Q: What is the target, and what are the starting sequences?

A: It is a phosphoesterase from Sporomusaceae, possibly just one domain of it.

Q: Take this as the target: MKKIGVISDTHGRGIMVNQAVKALPDMDLWLHAGDNSQDIRFFEGLTTVPVVAAAGNCDGYHATAKLDEFLTVEGKSIWLTHGHRYEVKYGTRELIEKAHNLAVDIVIYGHSHIPDITWEGDLLVLNPGSAGFPRGNVPTCALLVIDQGKVTAQIIDIR

And this 66-residue minibinder as the start: GMSLSDRFADTFAHIRRAYGLELVTFSQFLRDLEAAGLYSLEARGLSDDEIVRQFFERKREEARRQ

The two are predicted to dock like this:
């Protein structure tokens, strides 16, 4: 079993990273879907587990994170991307089509600042919402659990 | 203009499935690629597929060492 904390759109608000870690203290991995990828610095001193980020549209020219990240956890393939290149504020059709072409099990995105858990066949489409600037909602992150081929996701209120 | 990440994303995503290595990431691959020098690899006659497969073969070997 692996427990994965998923956060996005933190926009420099380190207190909200702290709140996310307090809500999810025993993660194996943290994933950040961008805006801003450099906010993974706020995990220093809060956790020793790996923290991996993709770059968002508000990440600067000098960001070291890449627009796409791919990794495998418990045999499940994950595509981590901010989503700004796929019009995700207007729907996830382009993102889902790309995820199917990439043959991933899970796509994690951000940019809309709106949490989303959607199953497209065997594909999990996950947006943790915005920890920094939620749109009409509370600040959120997500808990992603992978256990013996079973994938579950839950949106977490981090006020 | 195509970035290294745009060039290699699809190839990495598909080849990784054959290996299934835990926590081996695309950013690790891109860092290793930058360090090795893409021009040097191409001068050796390596295709994109071969470049990605060599990365995964190295990571698989590292994982076997305890």
């Amino acid at each position: 079993m692996k427990k994965i904390g998923v956060i996005s759109d933190t926009h420099g608000r380190g207190i909200m990273v702290n709140q996310a870690v307090k809500a999810l203290p025993d993660m194996d991995l943290w994933l950040h879907a961008g805006d801003n990828s450099q906010d993974i610095r706020f995990f220093e001193g809060l956790t020793t587990v790996p923290v991996v980020a993709a770059a968002g549209n508000c990440d600067g020219y000098h960001a070291t994170a890449k627009l796409d990240e791919f990794l495998t956890v418990e045999g499940k393939s994950i595509w981590l991307t901010h989503g700004h290149r796929y019009e995700v504020k207007y729907g996830t059709r382009e993102l889902i089509e790309k995820a199917h072409n990439l043959a991933v099990d899970i796509v994690i995105y951000g940019h809309s600042h709106i949490p989303d858990i959607t199953w497209e066949g065997d594909l999990l489409v996950l947006n943790p919402g915005s920890a920094g600037f939620p749109r009409g909602n509370v600040p959120t992150c997500a808990l992603l659990v992978i256990d013996q081929g079973k994938v579950t996701a839950q949106i977490i209120d981090i006020r | 203009g195509m970035s290294l990440s745009d060039r290699f994303a699809d190839t990495f995503a598909h080849i990784r499935r054959a290996y299934g290595l835990e926590l081996v990431t695309f950013s690790q691959f891109l860092r290793d690629l930058e360090a090795a020098g893409l021009y040097s690899l191409e001068a050796r006659g390596l295709s994109d597929d071969e470049i990605v497969r060599q990365f995964f073969e190295r990571k698989r070997e590292e994982a076997r060492r305890q």

Where do they meet?

A: The binder's first two helices and their connecting loop lie against the target stretch from Lys66 to Ser77, which includes the strand carrying Glu69, Phe70 and Thr72. The binder's first helix also reaches a target helix bearing Lys98 and Leu102. All structures and effects here are computed, and none rests on a binding measurement.

Q: What do the binder mutations S5E and A36S do?

A: Predicted affinity rises, and this becomes the parent sequence, the best design so far. Ser5, in the first helix, had no lasting contact. The longer Glu5 reaches target Lys66 and Leu67 and hydrogen-bonds to the backbone of Leu67 and Asp68, despite sharing Asp68's charge. Position 36 stays off the interface, so Glu5 is the likelier contributor.

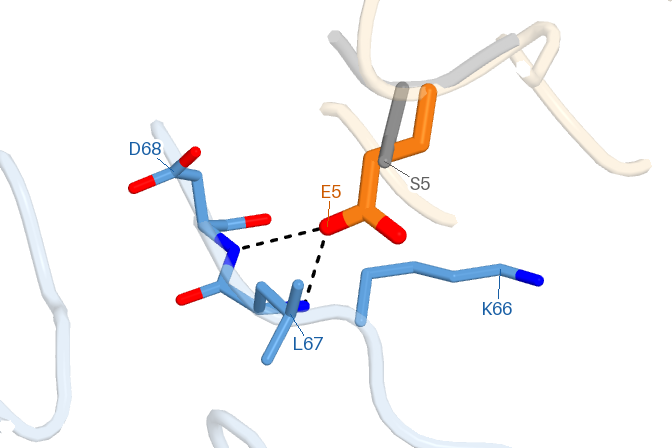
S5E beside target Lys66, Leu67 and Asp68, with old side chains gray, new ones orange and target residues blue. Throughout, dashed lines are the polar contacts of just the one model drawn; the description keeps to bonds found in a majority of the models.

Q: Next, R16N, L21N and T25K?

A: They are expected to hurt. Arg16, in the first helix, lay against target Phe70 and hydrogen-bonded to Ser77 and the Ile78 backbone; the shorter Asn16 bonds to Thr72 instead. In the loop, Asn21 remains peripheral and Lys25 adds target Val52, but Leu23 loses its hold on target Leu29 and the Thr72 backbone.

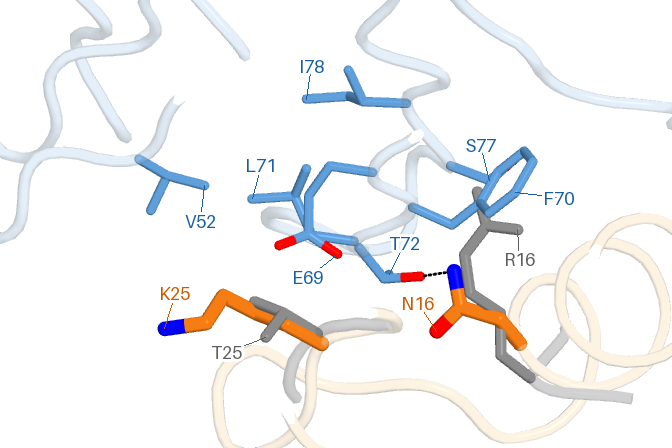
R16N and T25K near target Val52, Glu69, Phe70, Thr72 and Ser77.

Q: What about A13I, L23I and S27A?

A: Predicted affinity falls sharply, and no reliable complex emerges. Binder Ala13 fitted against target Phe70 and Leu102, where isoleucine may be too bulky. Branching at 23 could disturb the loop, and Ala27, in the second helix, lacks the hydroxyl that bonded to target Glu69.

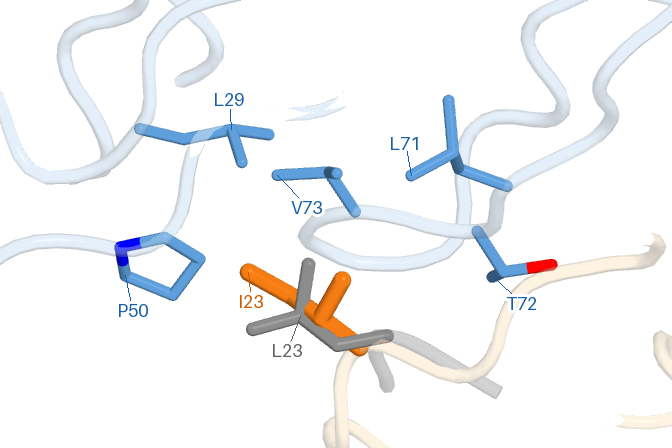
L23I among target Leu29, Pro50, Thr72 and Val73.

Q: And G20N, L23K and T25S?

A: These loop mutations are predicted to be very damaging, leaving the binder's placement uncertain. Gly20 only grazed target Thr72, and Thr25 rested against Glu69. Lysine brings a charge where Leu23 met the hydrophobic target Leu29, a plausible cost.

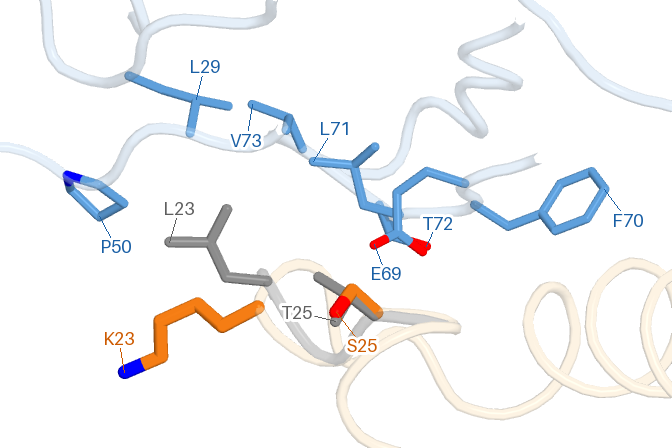
T25S and L23K overlaid on the parent's pose, near target Leu29, Glu69 and Thr72.

Q: How do E5Q, D10N and L23E fare?

A: They underperform badly in silico, with no dependable pose. Asn10, in the first helix, lacks the charge behind Asp10's salt bridge to target Lys98, and Glu23 replaces a hydrophobic contact with an acid. Gln5 could still form hydrogen bonds, but its effect is inseparable from theirs.

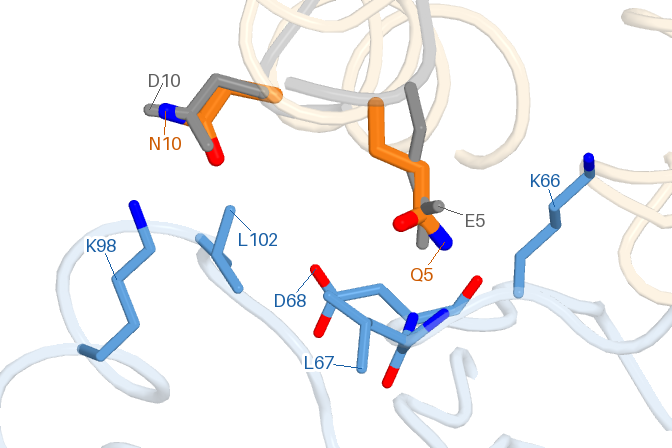
E5Q and D10N overlaid on the parent's pose, near target Lys66, Asp68, Lys98 and Leu102.

Q: What follows from E5S, R16E and L23G?

A: This step is predicted to weaken binding. Ser5 gives up the glutamate's contacts, and Glu16 shifts from target Phe70 and Ser77 to Leu71 and Thr72. Gly23, lacking a side chain, loses target Leu29 along with the backbone bond to Thr72.

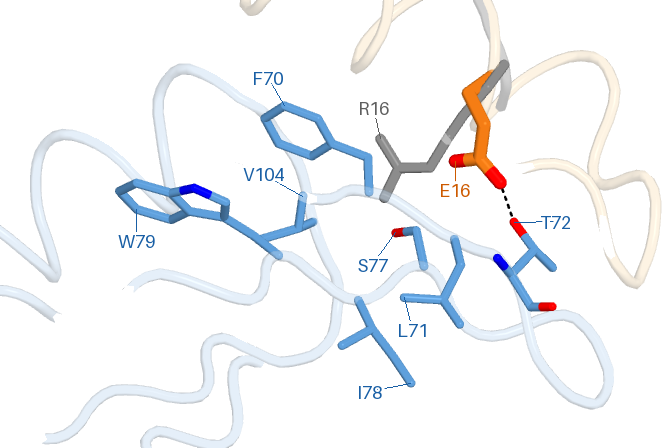
R16E near target Phe70, Leu71, Thr72 and Ser77.

Q: Now D10E, R16M and F26K?

A: The trio is expected to hurt greatly, and the complex cannot be modelled with confidence. Phe26, in the second helix, lay against target Glu69 and Phe70 while bonding through its backbone; lysine removes that aromatic surface. Glu10 keeps its charge and Met16 loses one, but neither can be judged separately.

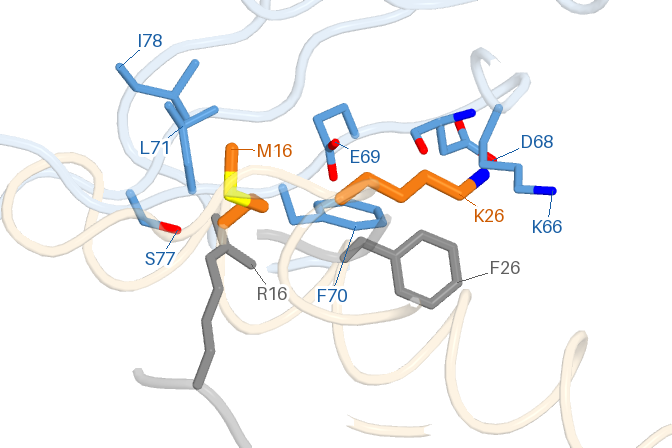
R16M and F26K overlaid on the parent's pose, near target Glu69, Phe70 and Ser77.

Q: What happens with A9S, Y19R and Q28D?

A: Predicted affinity drops steeply. Like Ala9, Ser9 only brushes target Phe70, and positions 19 and 28 remain off the interface. Binder Arg16 and Phe26 lose hydrogen bonds to target Ile78 and Glu69, respectively, while Thr25 gains one to Glu69. These shifts hardly explain so large a fall.

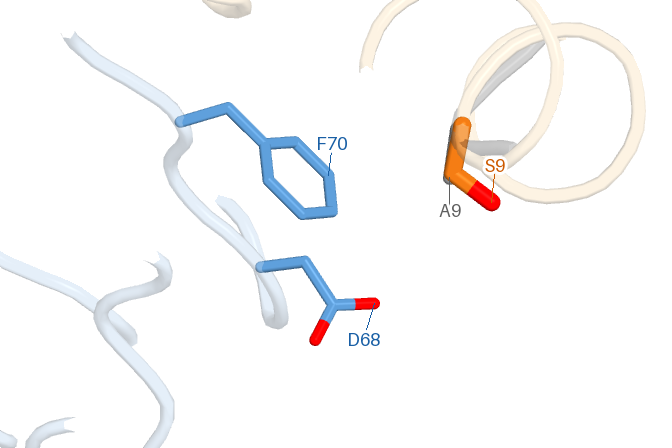
A9S beside target Asp68 and Phe70.

Q: And E5D with A13K?

A: The pair is predicted to weaken binding severely, with no trustworthy pose. Asp5 has less reach than glutamate. Lys13 puts a long, charged chain where a methyl group met target Phe70 and Leu102, probably a poor fit.

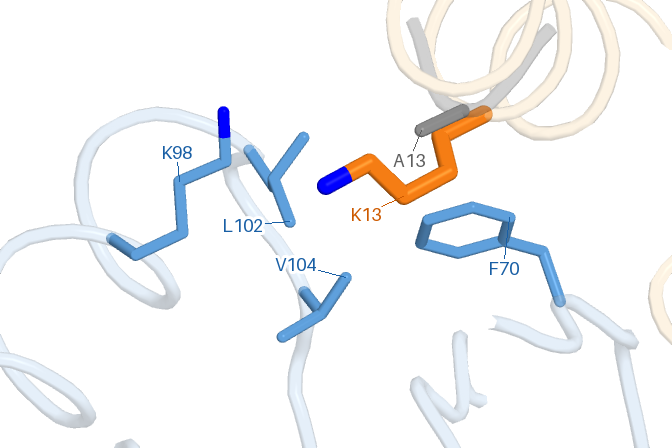
A13K overlaid on the parent's pose, near target Phe70, Lys98 and Leu102.

Q: What about E22Q and L23F?

A: They underperform by a wide margin in silico. In the loop, Gln22 keeps the bond to the target's Glu74 backbone but loses Val73 and Gly75. Phe23 retains leucine's contacts and adds target Val73, while Arg16 loses its bond to target Ile78. The ring may crowd the loop, though the contacts leave the drop's size unexplained.

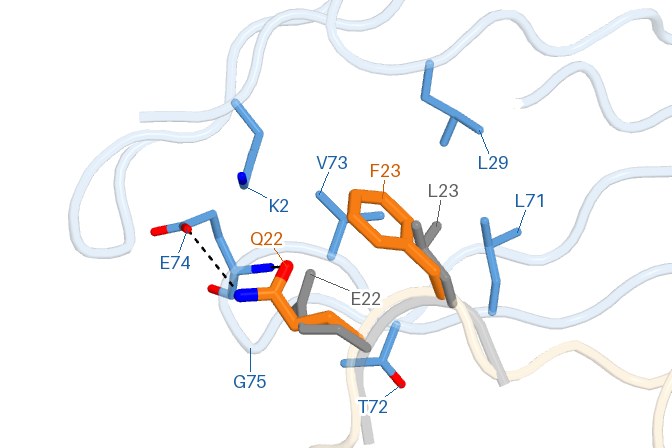
L23F and E22Q near target Leu29, Val73, Glu74 and Gly75.

Q: And E22D, L23F and T25V?

A: This combination is predicted to be highly damaging and yields no convincing complex. Asp22 may fall short of the target's Glu74 backbone, and Val25 removes a hydroxyl beside target Glu69. Phe23 recurs, making it a suspect, though never in isolation.

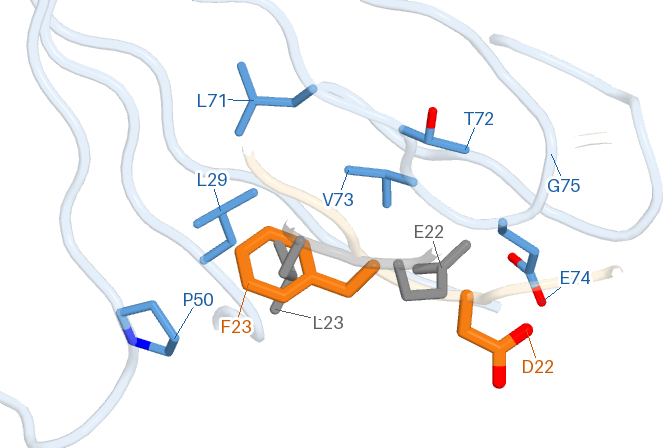
L23F and E22D near target Leu29, Thr72, Val73 and Glu74.

Q: What do H14Q, R16M and A35R do?

A: They are predicted to strengthen binding and join the parent sequence. Met16 trades arginine's hydrogen bonds for close contact with target Phe70, Leu71 and Ser77, which plausibly suits its flexible, nonpolar chain. Gln14 loses histidine's bond to the target's Asn101 backbone, and position 35 stays clear of the target. Met16 is the likeliest source of the gain, but the credit belongs to the set.

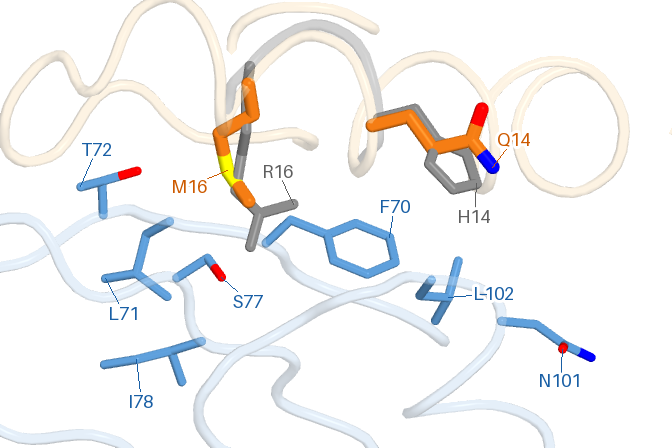
R16M and H14Q near target Phe70, Leu71, Ser77, Asn101 and Leu102.

Q: Next, G20K, L21V and F26E?

A: Predicted affinity falls a long way, and the pose becomes unreliable. Binder positions 20 and 21 only skimmed target Thr72. Glu26 removes the ring beside target Phe70 and brings an acid near Glu69, both probably unfavorable.

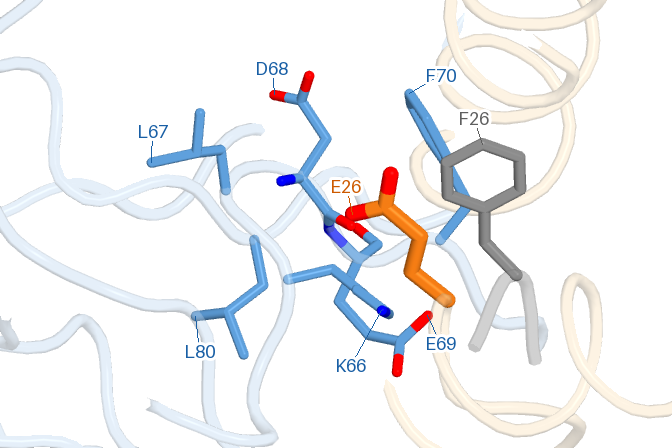
F26E overlaid on the parent's pose, near target Asp68, Glu69 and Phe70.

Q: How about M16I, F26V and S27T?

A: They are expected to hurt substantially, with no credible placement. All three introduce branching next to the backbone, which helices tend to disfavor. Ile16 and Val26 remain hydrophobic but may not reach target Phe70 as their predecessors did.

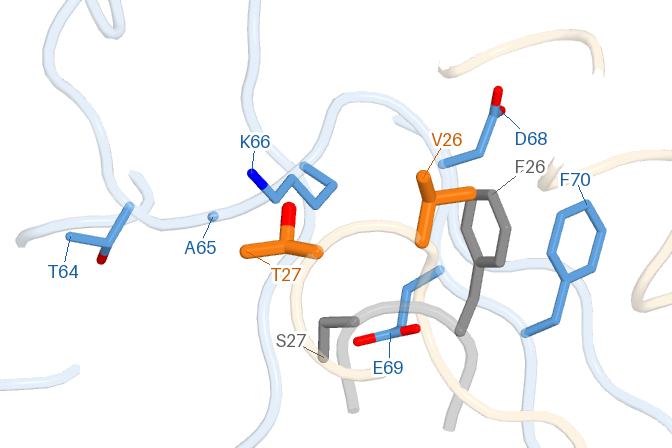
F26V and S27T overlaid on the parent's pose, near target Lys66, Glu69 and Phe70.

Q: And E5V, M16N and T25Y?

A: This step underperforms heavily in silico. Val5 loses the bond to the target's Leu67 backbone, and Asn16 exchanges methionine's contacts for a bond to Thr72. Tyr25 adds target Val52 and Leu71, but Leu23 leaves target Leu29. A new salt bridge from binder Glu34 to target Lys66 apparently cannot compensate.

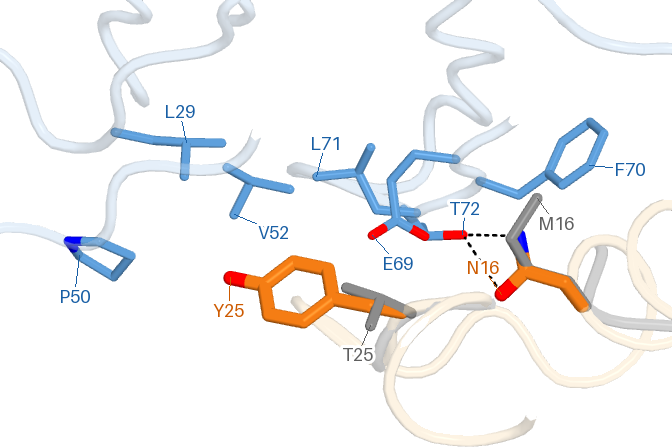
T25Y and M16N near target Val52, Glu69, Leu71 and Thr72.

Q: What about M16R with G20N?

A: They are predicted to weaken binding markedly. Arg16 bonds to target Ser77 but lacks methionine's contact with Phe70 and Leu71. Asn20 only grazes target Thr72 and Gly75, yet losing glycine's flexibility could strain the loop, so arginine alone cannot be blamed.

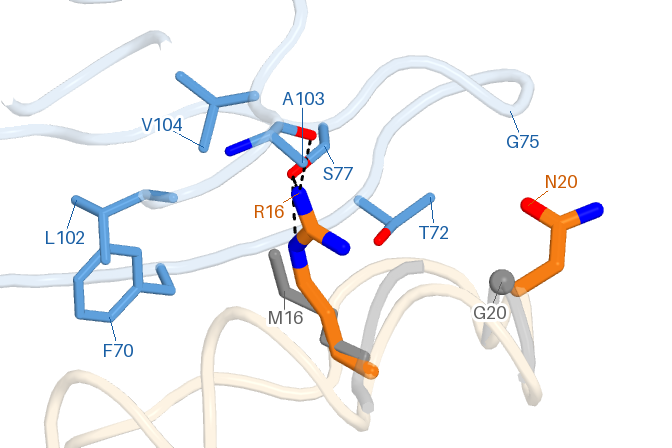
M16R and G20N near target Phe70, Thr72, Gly75 and Ser77.

Q: And E5D with E22R?

A: Predicted affinity falls. The shorter Asp5 loses the bond to the target's Leu67 backbone. Arg22 abandons target Val73 and Glu74 and sits near Lys2, where like charges probably repel. Binder Leu23 also loses its backbone pairing with target Thr72, though binder Glu34 gains a salt bridge to Lys66.

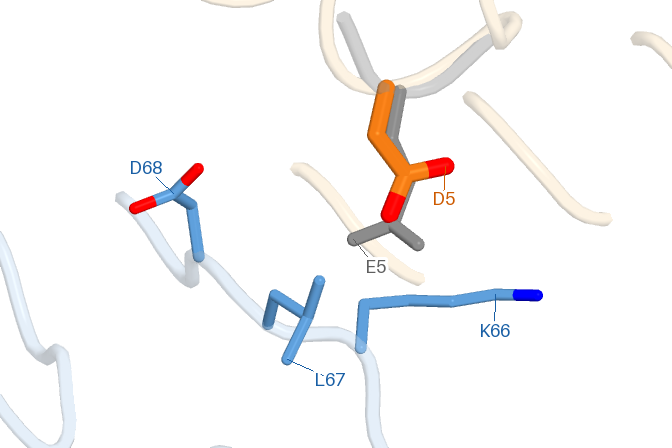
E5D beside target Lys66, Leu67 and Asp68.

Q: What do E5R and M16A do?

A: They are predicted to be strongly damaging. Arg5 still touches target Leu67 but loses the hydrogen bond and approaches the like-charged target Arg85. Ala16 seems too small to cover target Phe70, Leu71 and Ser77, and merely brushes Thr72.

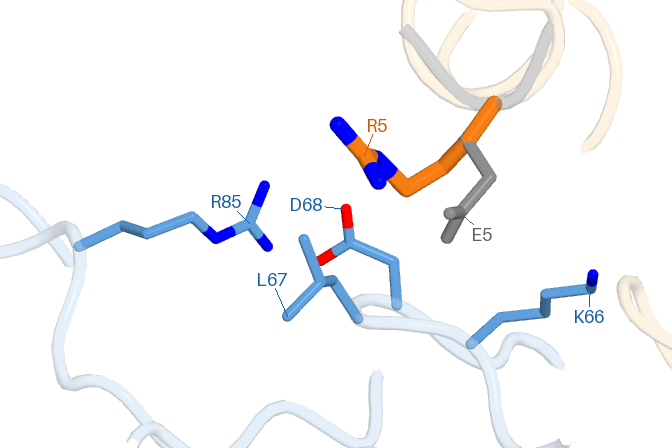
E5R near target Lys66, Leu67, Asp68 and Arg85.

Q: And M16E, S27L and R35A?

A: They are expected to hurt considerably, leaving no well-defined complex. Glu16 puts a charge into methionine's largely nonpolar spot, and Leu27 cannot reproduce serine's side-chain bond to target Glu69. Arg35 had no lasting target contact to lose.

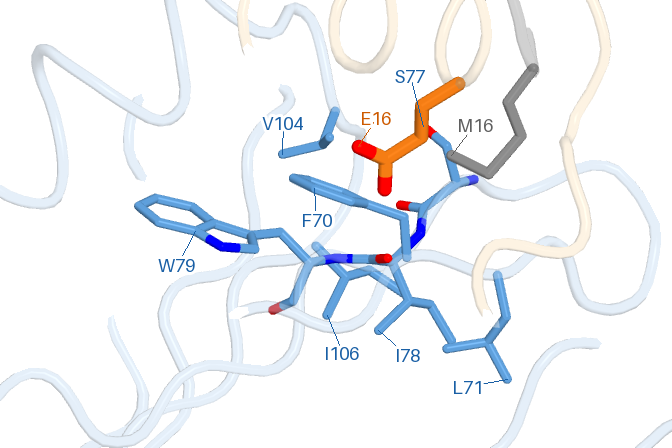
M16E overlaid on the parent's pose, near target Phe70, Leu71 and Ser77.

Q: Which design comes out best?

A: The one carrying S5E, H14Q, R16M, A35R and A36S. It far outperforms the start in silico, with a confidently predicted interface.

Its sequence is: GMSLEDRFADTFAQIMRAYGLELVTFSQFLRDLERSGLYSLEARGLSDDEIVRQFFERKREEARRQ

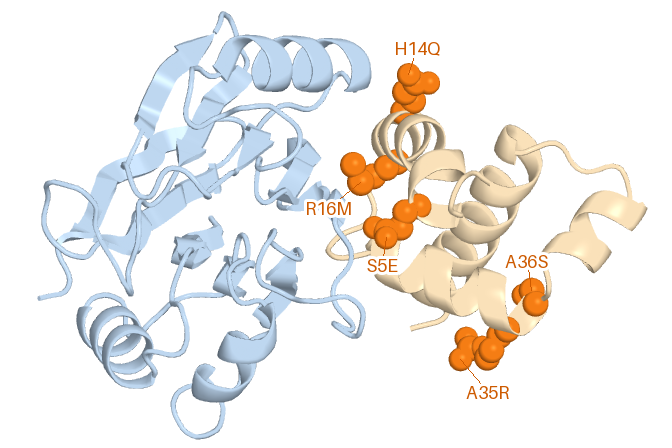
The final complex, with the target pale blue, the binder pale orange and side chains differing from the start as orange spheres.

Q: What does this target want from a binder?

A: The predictions favor nonpolar cover for target Phe70: small alanines at binder positions 9 and 13, aromatic rings at 12 and 26, and flexible methionine at 16. They favor leucine at 23 against target Leu29, with binder residues 23 and 26 pairing through their backbones with target Thr72 and Phe70.

Around that core, they favor binder Glu5 reaching the target's Leu67 backbone, Asp10 pairing with Lys98, Glu22 reaching the Glu74 backbone and Ser27 bonding to Glu69.

They disfavor bulk at 13, replacing Gly20, Leu23 or Phe26, short or acidic side chains at 16, and positive charge at 5 or 22. Because the mutations always come in groups, each preference is an inference.